Nanobody design against a MafI family immunity protein

The surface this nanobody covers on the MafI family immunity protein from Amycolatopsis is mostly helical, a hydrophobic patch bordered by acidic side chains. All structures described here, and the effect of every sequence change, are computed predictions rather than measurements.

Target sequence: MTEDRATLYASWNRTRRHLAAARADISDQPDVDLSIADDFIQHNELGLAFDCLVEIGDEVNARVAFWRALDEAAREMGLYKEPQSGSARLCLERLAAAE

Starting nanobody: EVQLVESGGGLVQPGGSLRLSCTTSTSVFKYFATGWYRQAPGKQRELVASIKSDGYIDYADSMKGRFTISRDNARNTVFLEMNNLTTEDTAVYYCNAFLLLRRYKFGLYWGQGTQVTVSS

Here is the predicted structure of the unmutated complex.
């Protein structure tokens, strides 16, 4: 395994930890359906998992800890550096509102 | 990263038929809404047909009866069957895919397009 591949796997693992923290923060909410986000994570579609969690968090008015975890995932994946997706913008807006 | 590749375009005579295909790189295609759009020279891109993950289909009014959209989630592919083509159907045809959740649309992706030319 090359050094570049090991660096990439480490980054993916950090992203998964941040997504898992966000997921855990909202998992106690009634009627939250996490199955699609879980399937995206299982298939290493971490960007799509982020998108799905952002919508769920907005729907349930998630706490600041949720948005901080998603912010860390977005930073790890570089979602703020390019033309930002709608989900990345929404994450920033909700984090700012919650702090 | 989701990539979309269209194929099946080409030159066809008026009254003819073509079948377009759009294959995606993602194994989670079953969660995506997908559709076909077209853009003729000098015109804006317009919807041709769309099919949601639950199978709901919407056609542009002018396409009803002539065009059929379908999807094969096992093959990560969406199709457009076009019948009774006229010169007005000449355009670049694009597929798209997006994750349509309850309130928001995420992950919008476009293919590079396939040319359809209807000419005698």
């Amino acid at each position: 395994m090359t050094e570049d591949r090991a660096t990439l796997y480490a980054s993916w693992n950090r992203t998964r930890r941040h997504l898992a923290a966000a997921r855990a923060d909202i998992s106690d909410q009634p009627d939250v359906d996490l199955s699609i986000a879980d399937d995206f994570i299982q298939h290493n579609e971490l960007g799509l998992a982020f998108d799905c969690l952002v919508e769920i968090g907005d729907e349930v008015n998630a706490r600041v800890a949720f948005w901080r975890a998603l912010d860390e995932a977005a930073r790890e994946m570089g979602l703020y550096k390019e033309p930002q997706s709608g989900s990345a913008r929404l994450c920033l807006e909700r984090l700012a509102a919650a702090e | 990263e989701v990539q979309l590749v269209e194929s099946g375009g080409g030159l066809v005579q008026p009254g003819g038929s073509l079948r377009l295909s759009c294959t995606t790189s993602t194994s989670v295609f079953k969660y995506f809404a997908t559709g076909w759009y077209r853009q003729a020279p000098g015109k804006q891109r317009e919807l041709v047909a769309s099919i949601k993950s639950d199978g709901y289909i919407d056609y542009a009014d002018s396409m009803k009866g002539r065009f059929t959209i379908s999807r094969d989630n096992a093959r990560n592919t969406v199709f457009l069957e076009m019948n009774n083509l006229t010169t007005e159907d000449t355009a670049v045809y694009y597929c798209n895919a997006f994750l349509l959740l309850r309130r928001y649309k995420f992950g919008l992706y476009w293919g590079q397009g396939t040319q359809v030319t209807v000419s005698s």

Numbering runs sequentially along each chain and follows no antibody scheme. On the target, Ile36, Phe40, Leu48 and Cys52 form the patch, with Asp39, His43, Glu45, Asp51, Glu55, Asp58 and Glu59 nearby. The binder's CDR1 lies toward target Asp39 and Glu45, while CDR3 reaches across to Glu55 and beyond. Each candidate is made from the baseline, the best design so far.

F32I+R102A is predicted to underperform the starting baseline by a wide margin. Binder Phe32 in CDR1 originally rests on target Leu48, and binder Arg102 in CDR3 forms a salt bridge with target Glu59. The candidate cannot be placed reliably, and either the lost ring or the lost charge could be responsible. Neither replacement is kept.

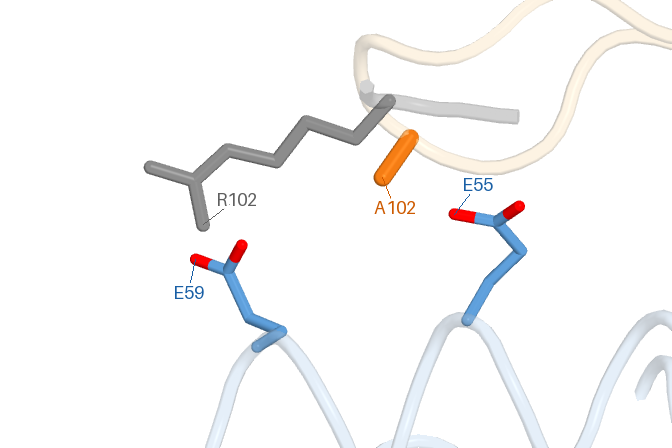
R102A is shown beside target Glu55 and Glu59, with the old side chain gray, the new one orange and target residues blue. Dashes in these pictures mark polar contacts in a single prediction; only those that persist from model to model count as bonds in the text.

For S27G+L99I, the computed result is a gain in binding over the baseline. Binder position 27 in CDR1 grazes target His43 before and after, and position 99 in CDR3 stays against target Phe40. Binder Phe106 trades target Ser87 for Cys52, while binder Tyr104 loses its packing against target Asp58. A more flexible backbone or a differently branched side chain may reseat the loops, but their contributions cannot be separated. Both enter the baseline.

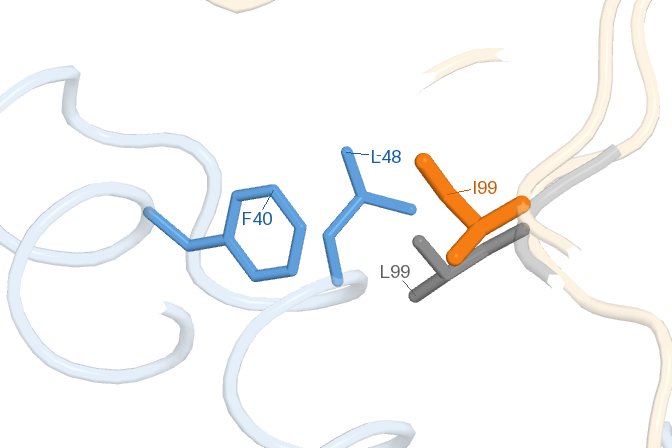
L99I is shown with target Phe40 and Leu48.

Judged against that baseline, L108D improves predicted binding. Neither residue at this CDR3 position makes lasting contact with the target, although binder Leu101 now reaches target Ile36. The benefit is presumably indirect, perhaps through the way the loop settles. Asp108 is carried forward.

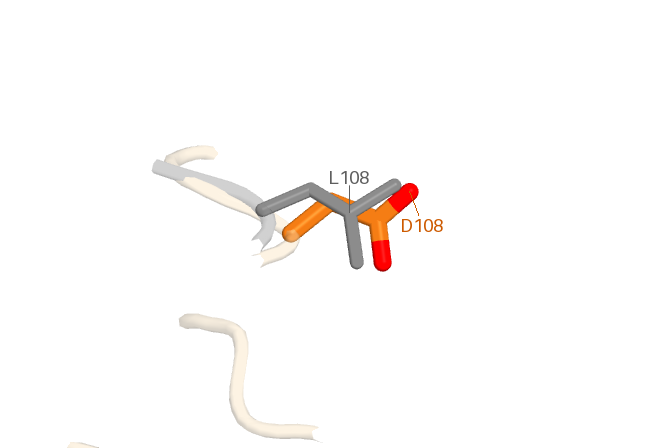
L108D is shown with no target residue close enough to draw.

Introducing Y104R lowers the predicted affinity. Binder Tyr104 in CDR3 lies against target Glu55 and Leu90, hydrogen-bonds to Asp58, and bonds through its backbone to Glu55. Arginine keeps the packing on Glu55 and adds a salt bridge to it, but gives up the rest. Complementary charge apparently does not repay that loss, so tyrosine stays.

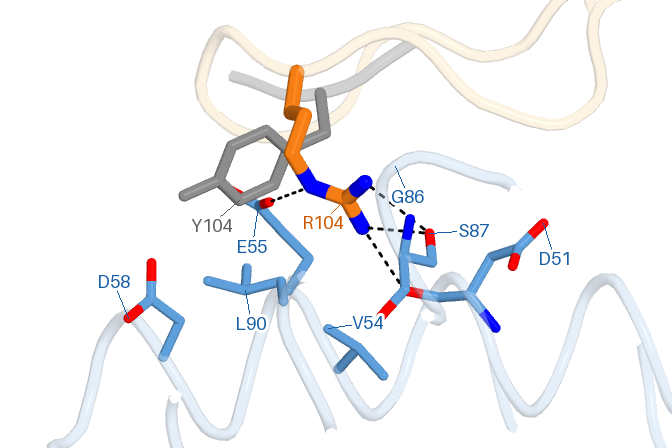
Y104R is shown among target residues including Glu55, Asp58 and Leu90.

R103N ranks below the baseline in the prediction. Binder Arg103 in CDR3 offers a backbone hydrogen bond to target Glu55. With asparagine that bond disappears, as does the corresponding one from binder Tyr104. Asparagine has the same backbone atoms, which suggests that the arginine side chain helps position this stretch of loop. The replacement is dropped.

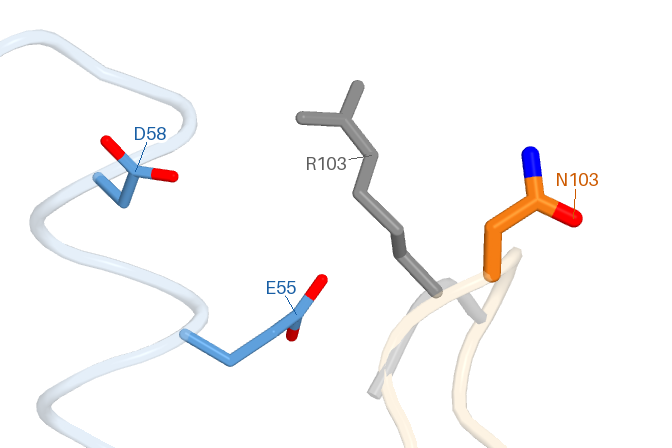
R103N is shown with target Glu55 and Asp58.

With V28I+G107E, modelled binding shows a large loss relative to the baseline. Binder Val28 in CDR1 fits against target Phe40, His43 and Glu45, while binder Gly107 in CDR3 skims target Leu48 and Asp51. No dependable pose emerges for the candidate. Isoleucine might crowd its site, or glutamate might be repelled by target Asp51. The baseline stands.

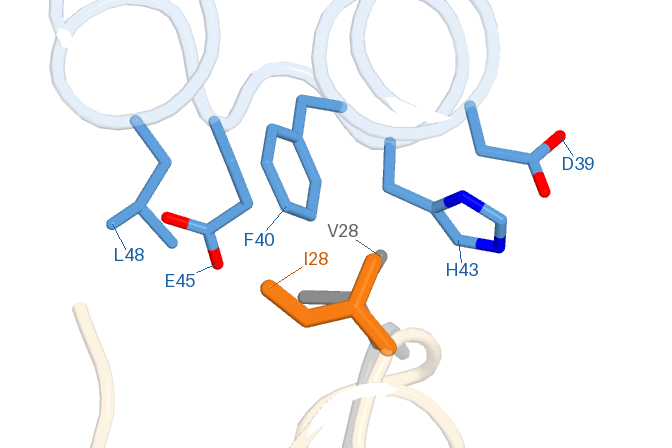
V28I is shown with target Asp39, Phe40, His43, Glu45 and Leu48.

Compared with the baseline, G27V diminishes predicted binding. Valine makes fuller contact with target His43 than glycine does. Binder Leu101 also moves from target Ile36 to Glu55, and the backbone of binder Arg102 gains a bond to that glutamate. These contacts do not readily explain the loss, though a branched residue may restrict CDR1. Glycine is retained.

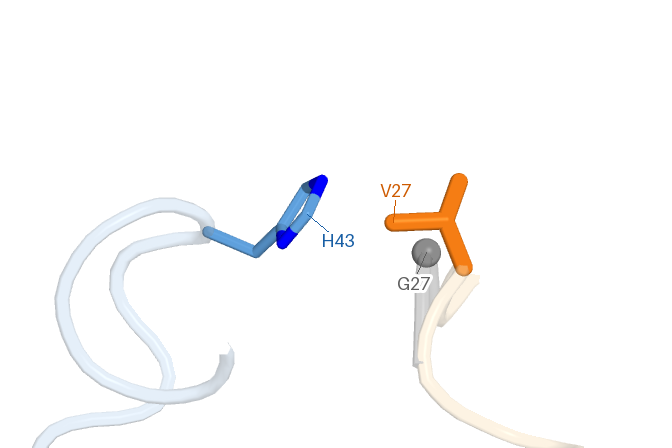
G27V is shown beside target His43.

Putting T26R+Y31Q into the binder sharply lowers its expected affinity. In the baseline's CDR1, Thr26 hydrogen-bonds to target Glu45, and Tyr31 covers target Ile36, Asp39 and Phe40 while hydrogen-bonding to Asp39. The candidate has no trustworthy placement. Glutamine lacks the broad face of a ring, but the arginine could also be to blame. Both are discarded.

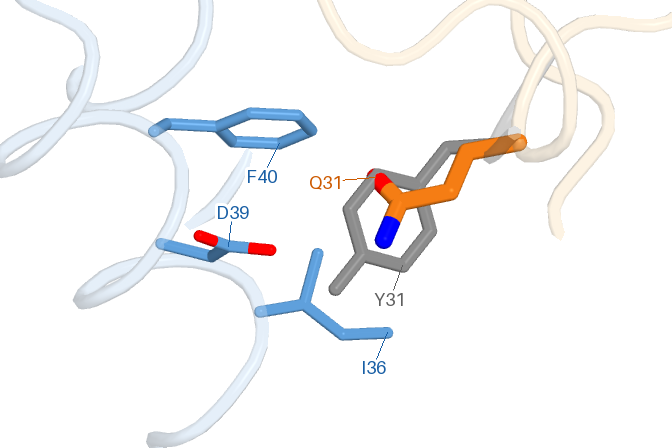
Y31Q is shown with target Ile36, Asp39 and Phe40, with the candidate laid onto the earlier design's pose.

L100K is predicted to outperform the baseline. This CDR3 position has no persistent target contact as either leucine or lysine, and the contacts elsewhere offer no explanation. A positive charge may suit the acidic surface at a distance, or the loop may simply favor a polar residue here. Lys100 joins the baseline.

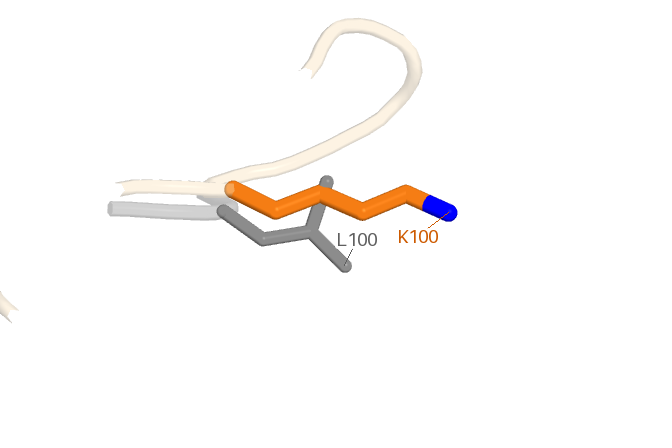
L100K is shown with no target residue near enough to include.

For K30N+I99Y, the computed result is a large loss of binding. Binder Lys30 in CDR1 brushes target Asp39, whereas asparagine makes no steady contact. Binder Tyr99 keeps isoleucine's packing on target Phe40 and Leu48 and adds hydrogen bonds to Asp51 and the Leu48 backbone. However, binder Phe106 leaves target Leu48 and Cys52 and picks up Glu55. The tyrosine may displace it from the patch, although K30N could contribute too. Neither is adopted.

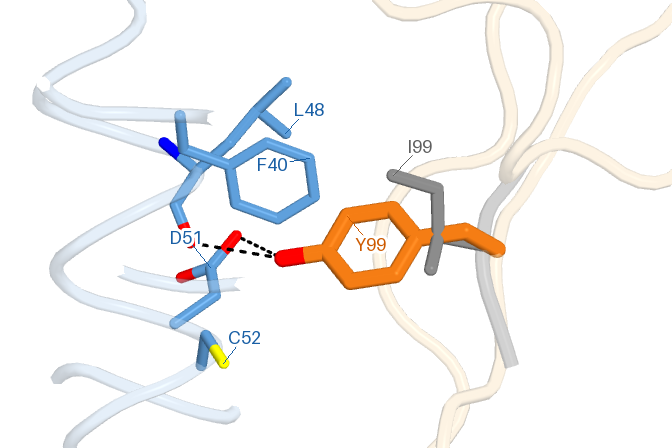
I99Y is shown with target Phe40, Leu48, Asp51 and Cys52.

Set against the baseline, Y31R greatly weakens predicted binding. Arginine still lies on target Ile36 and Phe40, and a salt bridge replaces tyrosine's hydrogen bond and packing with Asp39. Yet CDR3 loosens: binder Ile99 loses target Leu48, binder Leu101 loses target Ile36, and binder Tyr104 loses its backbone bond to target Glu55. The rigid ring may help seat the whole binder, and Tyr31 stays.

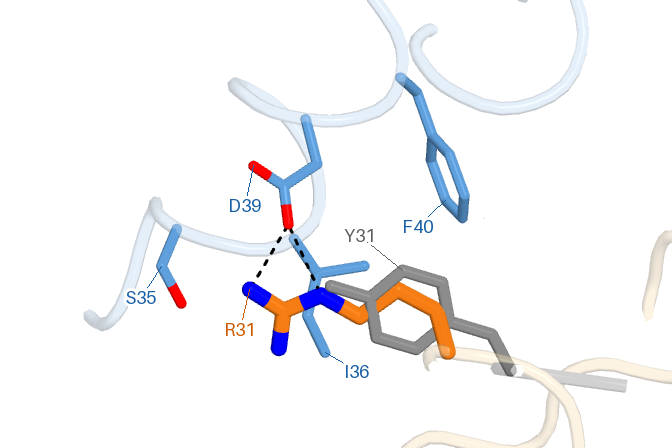
Y31R is shown with target Ser35, Ile36, Asp39 and Phe40.

Introducing Y104V lowers the modelled affinity steeply. Valine still touches target Glu55 but loses Leu90 and the hydrogen bonds to Asp58 and Glu55. The backbone bond from binder Arg103 to target Glu55 goes as well. Together with the arginine result, this suggests that the site favors tyrosine's combination of reach, ring and hydroxyl. The baseline is unchanged.

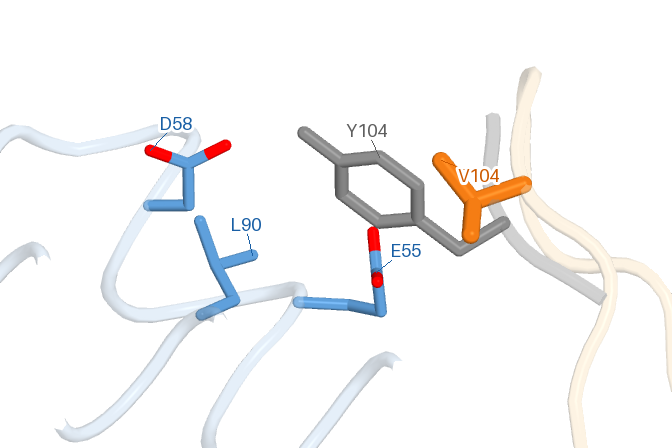
Y104V is shown with target Glu55, Asp58 and Leu90.

G27S+Y31I falls far short of the baseline in the prediction. It restores the binder's original serine near target His43 and removes the tyrosine that spans target Ile36, Asp39 and Phe40. The pose is too uncertain to read contacts from. Losing the ring is a plausible cause given Y31R, but this pair does not isolate it. Neither replacement is carried forward.

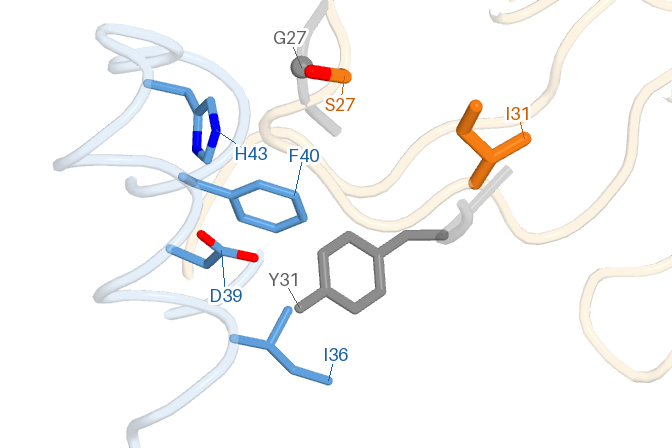
G27S+Y31I is laid onto the earlier design's pose, beside target Ile36, Asp39, Phe40 and His43.

With T26Y, predicted binding suffers a large loss relative to the baseline. The binder's hydrogen bond to target Glu45 gives way to simple packing. Binder Phe32 and Leu101 come off target Leu48 and Ile36 respectively, despite new polar contacts from binder Arg102 and Arg103 to target Glu55 and Asp58. A small hydrogen-bond donor seems to fit this edge better, so Thr26 remains.

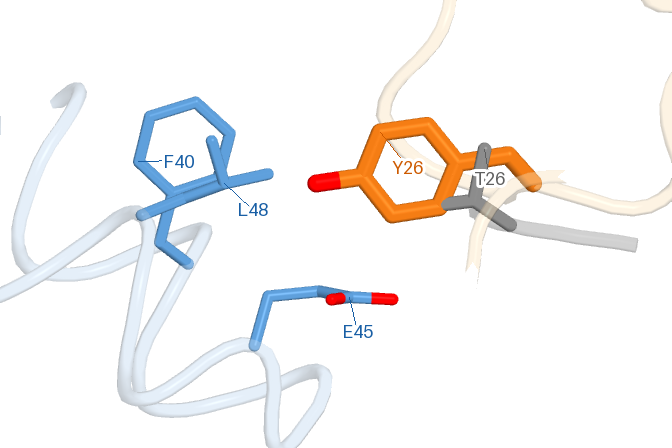
T26Y is shown with target Phe40, Glu45 and Leu48.

Judged against the baseline, V28F+F106Y gives much weaker computed binding. Binder Val28 sits against target Phe40 and His43, and binder Phe106 in CDR3 against target Phe40, Leu48, Asp51 and Cys52. The candidate finds no convincing pose. A ring at position 28 may be too bulky, or a hydroxyl at 106 costly to bury. Both are set aside.

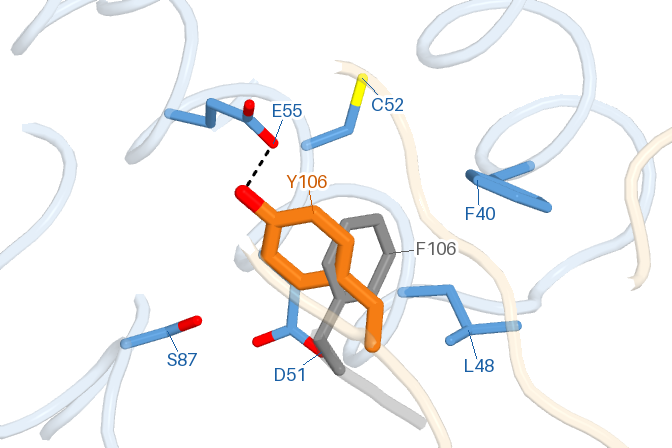
F106Y is shown among target residues including Phe40, Leu48, Asp51 and Cys52.

Bringing G107S into the binder greatly reduces its expected affinity. Where glycine only skims target Leu48 and Asp51, serine hydrogen-bonds to Asp51. Meanwhile binder Phe106 loses target Leu48, and binder Leu101 shifts from target Ile36 to Cys52. Even a small side chain here appears to disturb the neighboring packing, and glycine is kept.

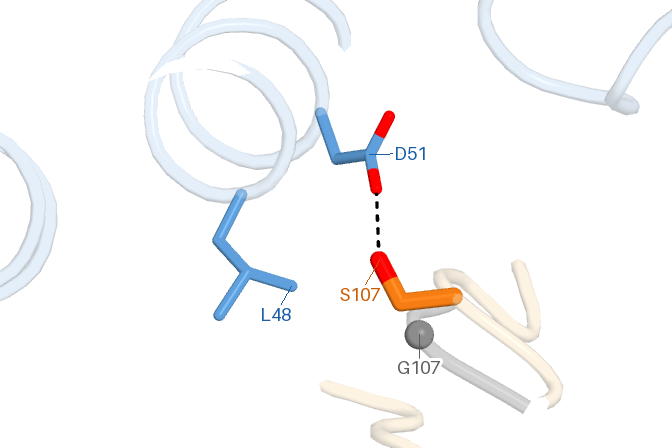
G107S is shown with target Leu48 and Asp51.

The best design overall carries S27G+L99I+L100K+L108D. It is predicted to bind far better than the starting nanobody, with moderate confidence in the modelled interface.

Final sequence: EVQLVESGGGLVQPGGSLRLSCTTSTGVFKYFATGWYRQAPGKQRELVASIKSDGYIDYADSMKGRFTISRDNARNTVFLEMNNLTTEDTAVYYCNAFIKLRRYKFGDYWGQGTQVTVSS

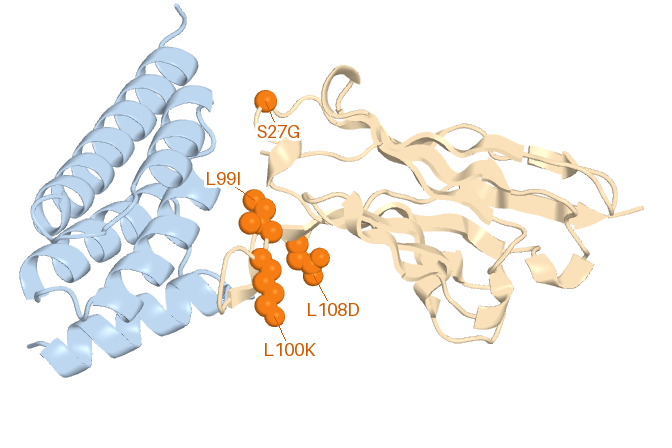
The whole final complex is shown with the target pale blue, the binder pale orange and the side chains that differ from the start as orange spheres.

The predictions favor a binder that covers the hydrophobic patch closely. Binder Val28, Tyr31, Ile99 and Phe106 gather around target Phe40, with binder Phe32 on target Leu48 and binder Leu101 on target Ile36. Compact aliphatic residues at 28 and 99 and phenylalanines at 32 and 106 appear suitable, though those positions change only in paired replacements.

Along the acidic border, the predictions favor tyrosines at binder positions 31 and 104, which both pack and hydrogen-bond, and a small donor, Thr26, facing target Glu45. They also favor binder Arg103 where the CDR3 backbone meets target Glu55, while binder Arg102 pairs with target Glu59. Glycine suits binder positions 27 and 107, and charged residues do better than leucine at 100 and 108, outside direct contact. The changes to avoid are trading the contact tyrosines for arginine or short aliphatic residues, adding bulk at the small positions, and gaining a polar contact at the cost of the surrounding packing.